# Fitting a minibinder to a strand edge of cytidine deaminase

An exposed β-strand edge poses a double chemical problem: its backbone needs precisely placed hydrogen-bond partners, while the surrounding side chains need a complementary surface. At this site on cytidine deaminase from Malacalcyonacea, the strand lay beside a largely nonpolar patch bordered by an arginine. Every gain, loss and tie described here, like every structure, was computed rather than measured.

Target sequence: MNSNVVERLIGECHSAKTRAYSPYSKVRVGAALLCEDGTEDGTIIQGCSVENAVYPLSWCAERSAIVAAVSRGFRKFKAIAITSDMIEKPITPCGACRQVMAEFGTDYDVYMVKPDSTYTKVWM

Starting 68-residue minibinder: DRRRRRYFPIQVYRRDRDGNEYLYFRIYKDGNEWHVVDADGDGDVSEADLEEVLEIADDFYDIFYRRR

Structure prediction before any mutation:
Amino acid sequence: MNSNVVERLIGECHSAKTRAYSPYSKVRVGAALLCEDGTEDGTIIQGCSVENAVYPLSWCAERSAIVAAVSRGFRKFKAIAITSDMIEKPITPCGACRQVMAEFGTDYDVYMVKPDSTYTKVWM
Amino acid sequence: DRRRRRYFPIQVYRRDRDGNEYLYFRIYKDGNEWHVVDADGDGDVSEADLEEVLEIADDFYDIFYRRR
Repeated sequence: MNSNVVERLIGECHSAKTRAYSPYSKVRVGAALLCEDGTEDGTIIQGCSVENAVYPLSWCAERSAIVAAVSRGFRKFKAIAITSDMIEKPITPCGACRQVMAEFGTDYDVYMVKPDSTYTKVWM
Repeated sequence: DRRRRRYFPIQVYRRDRDGNEYLYFRIYKDGNEWHVVDADGDGDVSEADLEEVLEIADDFYDIFYRRR
């Protein structure tokens, strides 16, 4: 994936985070999903975390982005970037988000982006 | 390639201050244990960075490699 697309993806996940609804944990999470659309640039769909007082009903950022992308007709993903307010530890997808992510394949990259835009990329 | 993914199901890349992406290390699972291999085998992977990935390694492995 070229560096311009990676920079867009990183910027988009930061932007998504600003809209998170996180009154209980106080930790915002944003995600940007790069979808295959027949072009080299791809389409980026944002998602953010939406917490609920009944914790199991909370929506992770990754799932929000995937649901939005599927609703727009995308089925193939090239990468996902995920960021949070946490500096010290990588973000991990919750159990439900992990299953939702795997439904659409296992060969796209996962970028765990820190607030300063440095990242750890897991390629699988 | 698929052989590398099968043998090293988790490969960790980082971006340096100059913006260059590089392979930092790889891990593979042998039985129930994770083993680390440096990108060039020079032993410069910090314990803190390794612990971060190992905390999530089983989750990523179960989701993305075993195809649950």

Initially, Q11, Y13 and R15 on the binder's first strand paired with the backbone of target W123, K121 and Y119, respectively. The binder's helix laid I56, F60, I63 and F64 across the neighbouring patch. All changes below were to the binder.

## 1. R5V, Q11V and R15L

Loop residue R5 grazed target M124, and Q11 paired with target W123. Besides pairing with target Y119, R15 formed a salt bridge to target E7 and hydrogen-bonded to the target's S117 backbone. Against the working design, this candidate likely lost heavily on binding. It could not be placed reliably, though leucine could not have supplied arginine's polar side-chain contacts.

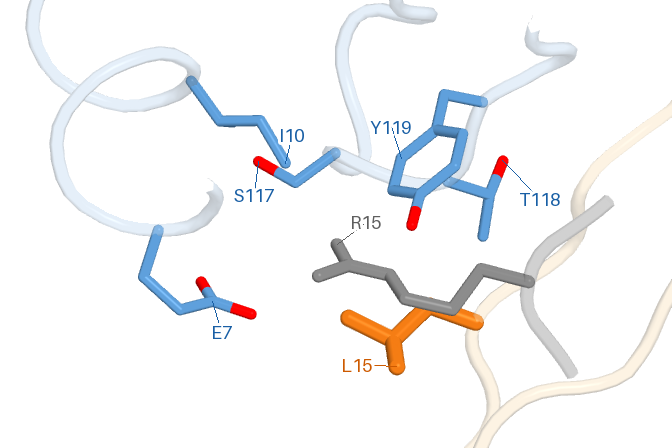
R15L laid onto the earlier pose near target E7, I10, S117, T118 and Y119, with the old side chain gray, the new orange and target residues blue. Each close-up shows one of several predicted models, with close polar atoms joined by dashes; the description keeps to bonds found in a majority of the models.

## 2. R15K and D59N

Both original residues made salt bridges, R15 to target E7 and helix residue D59 to target R98. For this pair of changes, predicted binding was lower. The pose was uncertain, but lysine's shorter reach or asparagine's missing charge may have weakened those links.

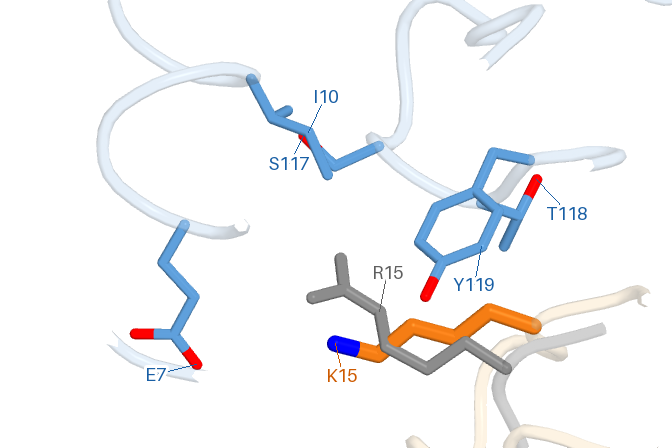
R15K beside target E7, I10, S117, T118 and Y119.

## 3. R5H and Q11Y

R5 only brushed target M124, whereas Q11 both paired with and rested against target W123. Introducing these changes was predicted to leave binding about intact, and they were not kept. H5 made no lasting contact, Y11 preserved both interactions, and binder I10 reached target M124. The backbone pairing apparently did not require glutamine.

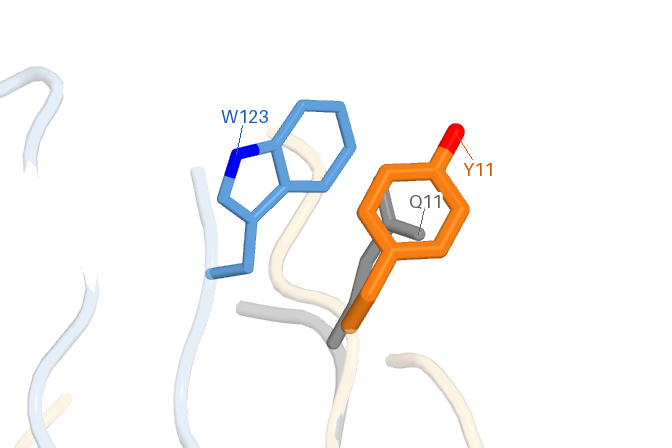
Q11Y beside target W123.

## 4. V12H, Y61F and F64L

On the strand, V12 skimmed target T120 and K121. On the helix, Y61 had no regular partner, while F64 lay against target M101, T106 and M124, its backbone hydrogen-bonding to T106. Probably, these changes left the binder holding far less tightly. No dependable pose emerged. Losing F64's broad ring was one plausible cause, and putting polar histidine in the strand another.

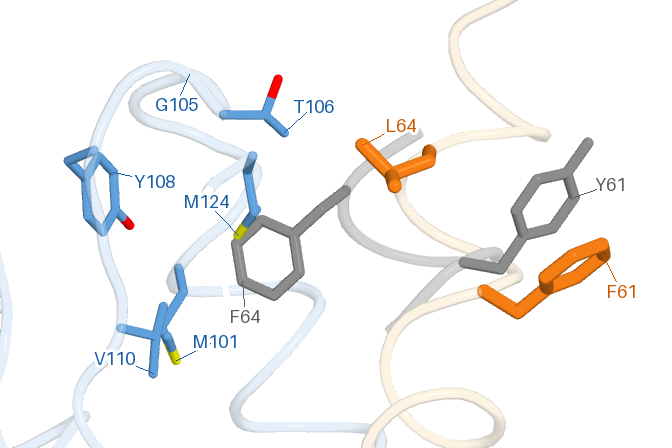
F64L and Y61F with target M101, G105, T106, Y108, V110 and M124.

## 5. E52D, D59R and F60L

Along the helix, E52 touched target P90, D59 formed its salt bridge with target R98, and F60 covered target V110 and M124. The sequence containing these changes bound more loosely in the prediction. Its placement was unresolved, but facing R98 with another arginine could have replaced attraction with repulsion.

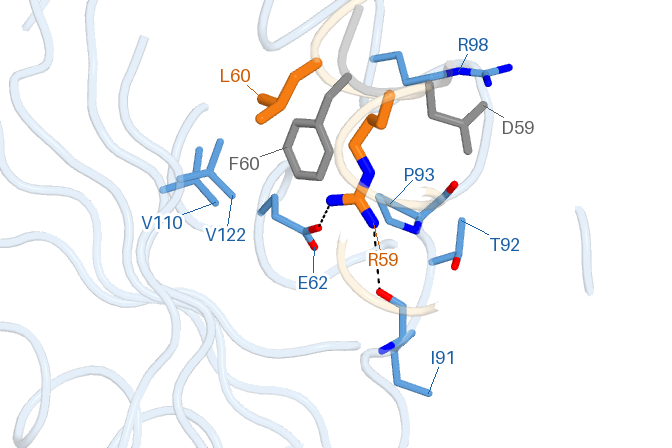
F60L and D59R with target E62, I91, T92, P93, R98, V110 and V122.

## 6. Y13F, R14D and D59R

Y13 paired with target K121 and leaned on it and W123. Its neighbour R14 grazed target Y119 and T120, and D59 engaged target R98. Predicted binding by this candidate trailed that of the working design by a wide margin. With no trustworthy pose, either charge reversal seemed a likelier cause than the missing hydroxyl, though nothing separated the three.

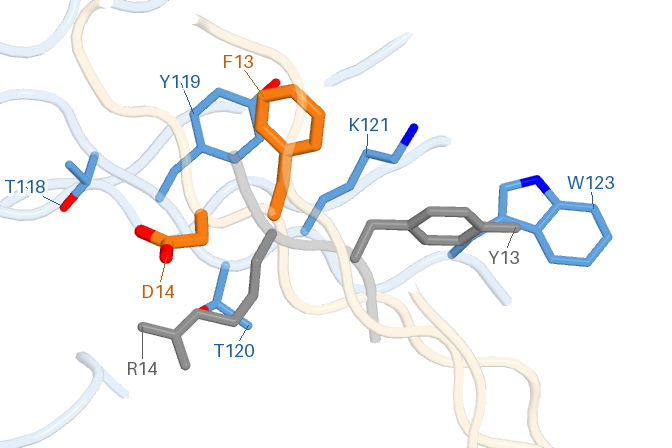
Y13F and R14D laid onto the earlier pose, with target T118, Y119, T120, K121 and W123.

## 7. R15Q, E52V and F60Y

R15 linked target E7, S117 and Y119, while E52 met target P90 and F60 sat on target V110 and M124. Against the working design, the combination likely lost on binding. Its contacts could not be assigned. Removing arginine's charge or bringing a hydroxyl into the nonpolar patch might each have cost something.

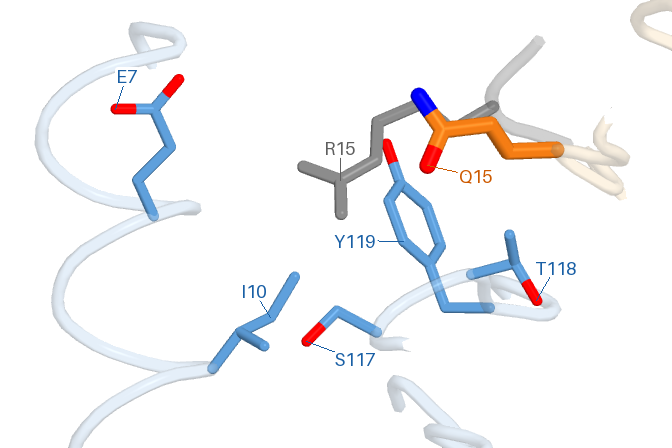
R15Q near target E7, I10, S117, T118 and Y119.

## 8. Y13A, E52K and I56H

Y13 lay against target K121 and W123, E52 against target P90, and helix residue I56 against target T92 and M112. For these changes, computed binding was roughly steady, and the working design stayed as it was.

A13 retained the backbone bond and packing, K52 disengaged, and H56 only grazed target T92. Binder V12 and F60 gained contact with target V122, and binder L23 with target W123, perhaps in compensation. The tyrosine ring appeared dispensable.

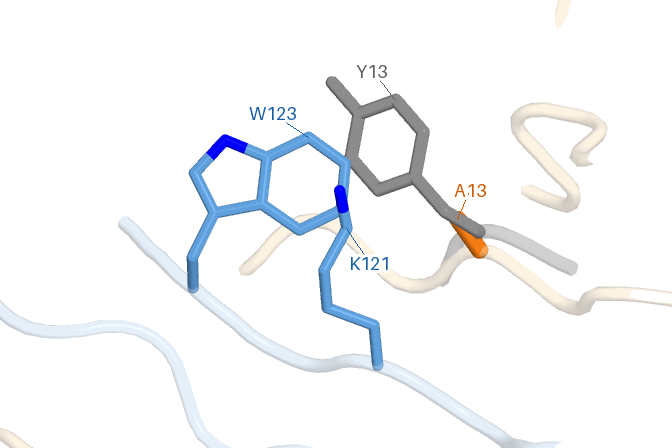
Y13A beside target K121 and W123.

## 9. R15V and F60Y

R15 still engaged target E7, S117 and Y119, and F60 covered target V110 and M124. Introducing the pair was expected to lower binding. No clear pose resulted. As in candidate 7, the lost arginine and the added hydroxyl were both plausible liabilities that could not be told apart.

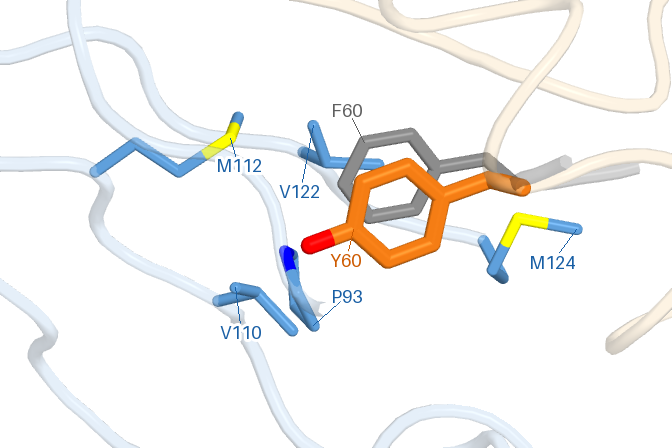
F60Y among target P93, V110, M112, V122 and M124.

## 10. P9N, Y13L and N32D

P9, early in the first strand, scarcely met target W123 and M124. Y13 paired with target K121, and loop residue N32 had no stable target contact. Probably, these changes left the binder holding far more tightly, and the candidate became the working design.

The strand pairing shifted by two residues. N9 now paired with target W123, packed against it and made a further hydrogen bond to its backbone. Q11 moved to target K121, while L13 paired with target Y119 and packed against it and T118. R15 exchanged target E7 and S117 for the backbone of target D116, and binder R6 reached target M124. D32 remained unengaged.

Proline has no backbone NH to donate, so replacing it plausibly allowed the new register, although P9N was never tried alone.

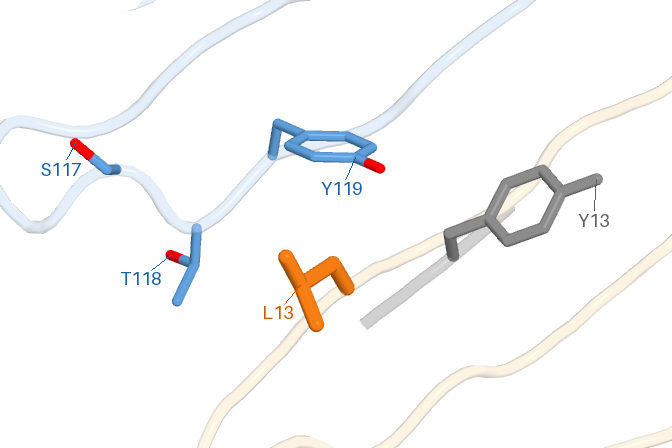
Y13L with target S117, T118 and Y119, the old binder laid onto the new pose.

## 11. R6S, I10R and I56E

In the new arrangement, loop residue R6 rested on target M124, strand residue I10 on target V122, and I56 on target M112 and T120. The sequence containing these changes was predicted to bind much more loosely. It had no reliable pose, but charges at two nonpolar contacts would probably have been costly to strip of water.

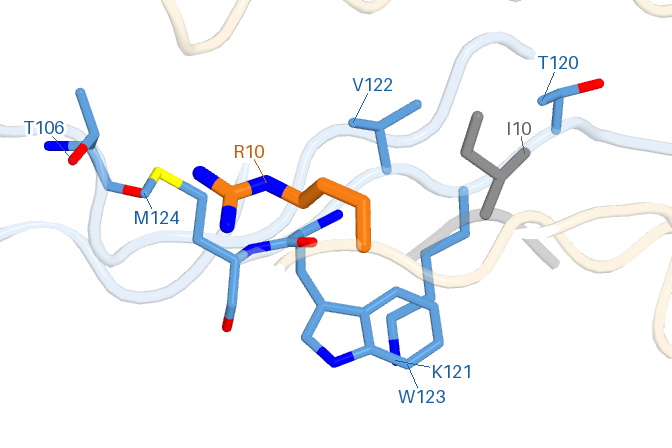
I10R laid onto the earlier pose, with target T106, T120, K121, V122, W123 and M124.

## 12. Q11E and I63V

Q11 paired with target K121 and touched target W123, while I63 on the helix met target R98 and A102. Modelled binding by this candidate fell far behind that of the working design.

The strand slipped back toward its original register, with E11 pairing with target W123, L13 pairing with target K121, and N9 losing its bonds to the W123 backbone. V63 kept only target A102. Either the slippage or the reduced helix packing could have contributed.

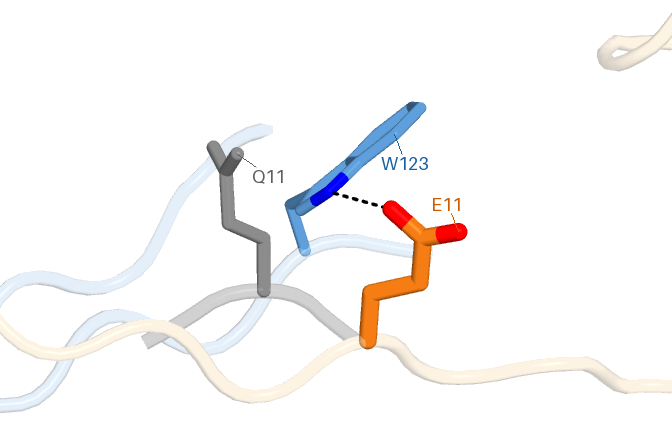
Q11E beside target W123, the old binder laid onto the new pose.

## 13. F8M and F60M

Strand residue F8 made only glancing contact with target W123 and M124, whereas F60 now sat among target P93, V110, M112 and V122. Against the working design, this pair likely won on binding, and both changes were carried forward.

M8 packed against target V122, and M60 kept target P93, V110 and M112. Further along the binder's helix, I63, F64 and Y65 gained target M101, W123 and M124, respectively. Flexible, nonpolar methionine may have let the surfaces settle together, though neither change could be credited individually.

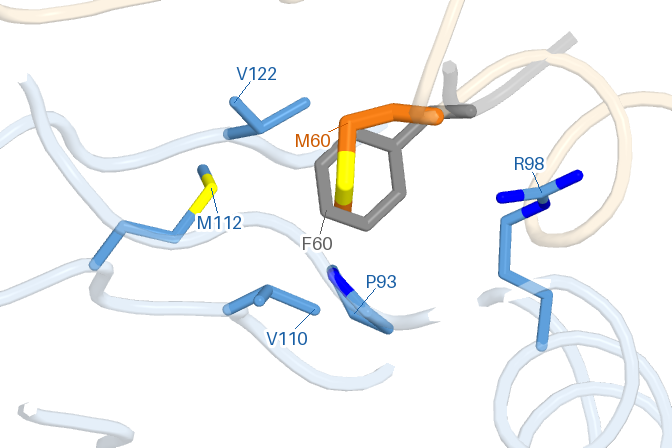
F60M among target P93, R98, V110, M112 and V122.

## 14. Y7F and R15Y

Loop residue Y7 brushed target W123 and M124, while R15 hydrogen-bonded to the target's D116 backbone and lay on target T118. For these changes, predicted binding was much lower.

F7 had no persistent contact, and Y15 packed against target Y119 without the D116 bond. Binder L13 also lost target T118, and M60 lost target M112. Arginine's long, hydrogen-donating side chain may have helped secure this end of the strand.

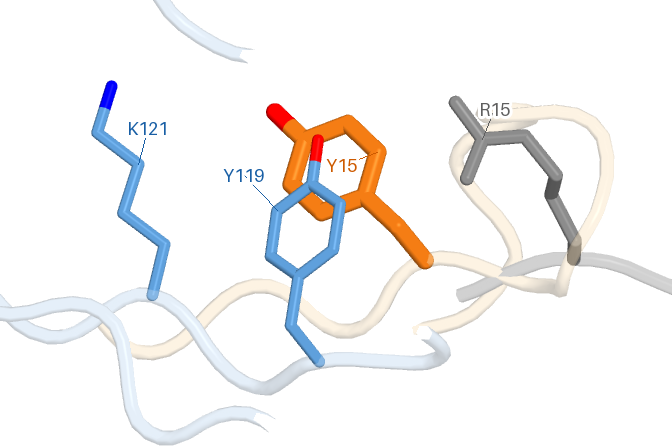
R15Y with target Y119 and K121, the old binder laid onto the new pose.

## 15. Q11E and I63V with M8 and M60 in place

Q11 still paired with target K121 and touched target W123, but I63 now contacted target R98 and M101. Introducing the pair here was predicted to lower binding sharply.

E11 held the register and added a hydrogen bond to target W123, while V63 retained only target R98. Binder N9 lost its extra bond to the W123 backbone, L13 lost target T118, and Y24 lost target W123. Binder E52 gained target K89 and P90, but R14 approached the like charge of target K114. Slippage therefore seemed unnecessary for this pair's penalty, which may have reflected several dispersed losses.

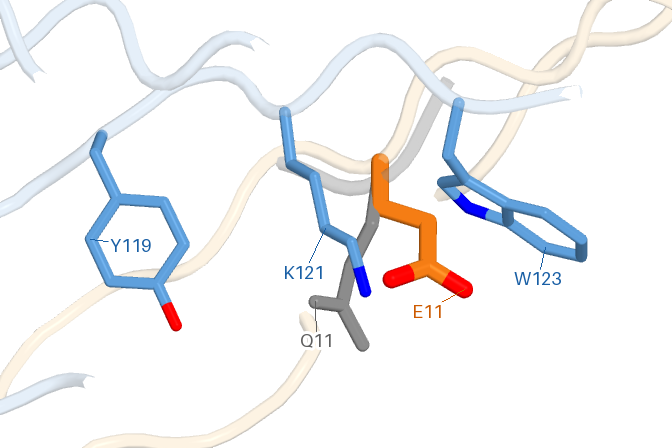
Q11E with target Y119, K121 and W123.

## 16. Q11E and Y24E

Q11 and the second strand's Y24 both lay against target W123. Probably, the two glutamates left the binder holding far less tightly.

E11 kept its backbone bond to target K121, but neither residue packed on the tryptophan any longer. Binder E52 gained target P90 and M60 gained target V122, apparently too little to compensate. Carboxylates were probably poor companions for the indole ring, consistent with both earlier Q11E candidates.

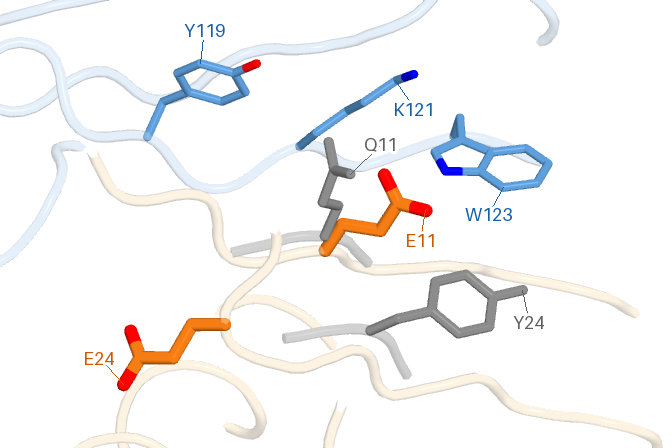
Q11E and Y24E near target Y119, K121 and W123.

## 17. N9D, I10V and D62H

N9 hydrogen-bonded to the target's W123 backbone, I10 covered target V122, and helix residue D62 formed a salt bridge with target R98. The sequence containing these changes was computed to bind more loosely.

D9 kept the pairing and packing, but traded its extra backbone bond for another hydrogen bond to W123. V10 still met V122, H62 disengaged, and binder Q11 gained a hydrogen bond to target Y119. The missing salt bridge and the loss of asparagine's amide donor were both plausible causes.

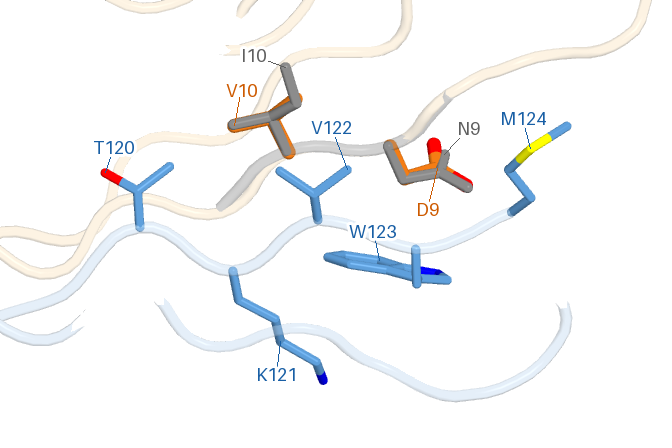
N9D and I10V with target T120, K121, V122, W123 and M124.

## The final design and what this target wants

The best design overall was candidate 13, carrying F8M, P9N, Y13L, N32D and F60M. Its predicted binding far exceeded that of the start, and its interface was modelled with confidence.

Final sequence: DRRRRRYMNIQVLRRDRDGNEYLYFRIYKDGDEWHVVDADGDGDVSEADLEEVLEIADDMYDIFYRRR

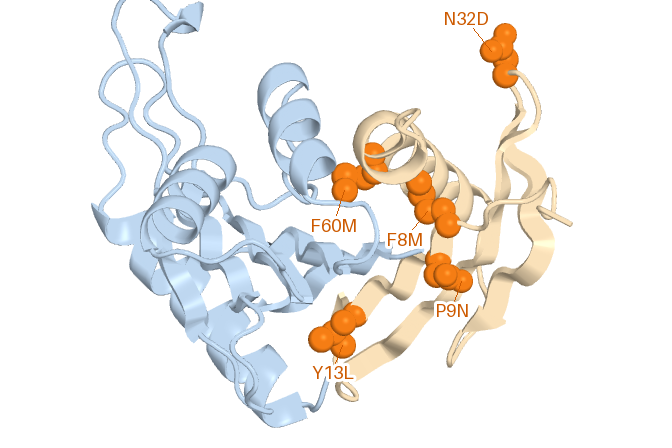
The whole final complex, with the target pale blue, the binder pale orange and side chains that differ from the start as orange spheres.

The predictions favored a binder strand whose positions 9, 11 and 13 paired with target W123, K121 and Y119. That arrangement went with asparagine at 9, an uncharged residue at 11, leucine at 13 and arginine at 15 reaching the target's D116 backbone. Nonpolar M8 and I10 covered target V122, and aromatic Y24 flanked target W123.

On the binder's helix, they favored nonpolar bulk: I56 and flexible M60 around target M112, I63 against target R98 and M101, and F64 against target T106 and the end of the target strand. Acidic residues suited the rim, where D59 hydrogen-bonded to target T92 and D62 countered target R98.

Because changes always came in groups, individual preferences remained inferences. With that caution, the predictions favored avoiding proline at binder position 9, glutamate at 11 or 24, charges at 10 or 56, tyrosine at 60, smaller side chains at 63 or 64, and the loss of R15 or of the acids near target R98.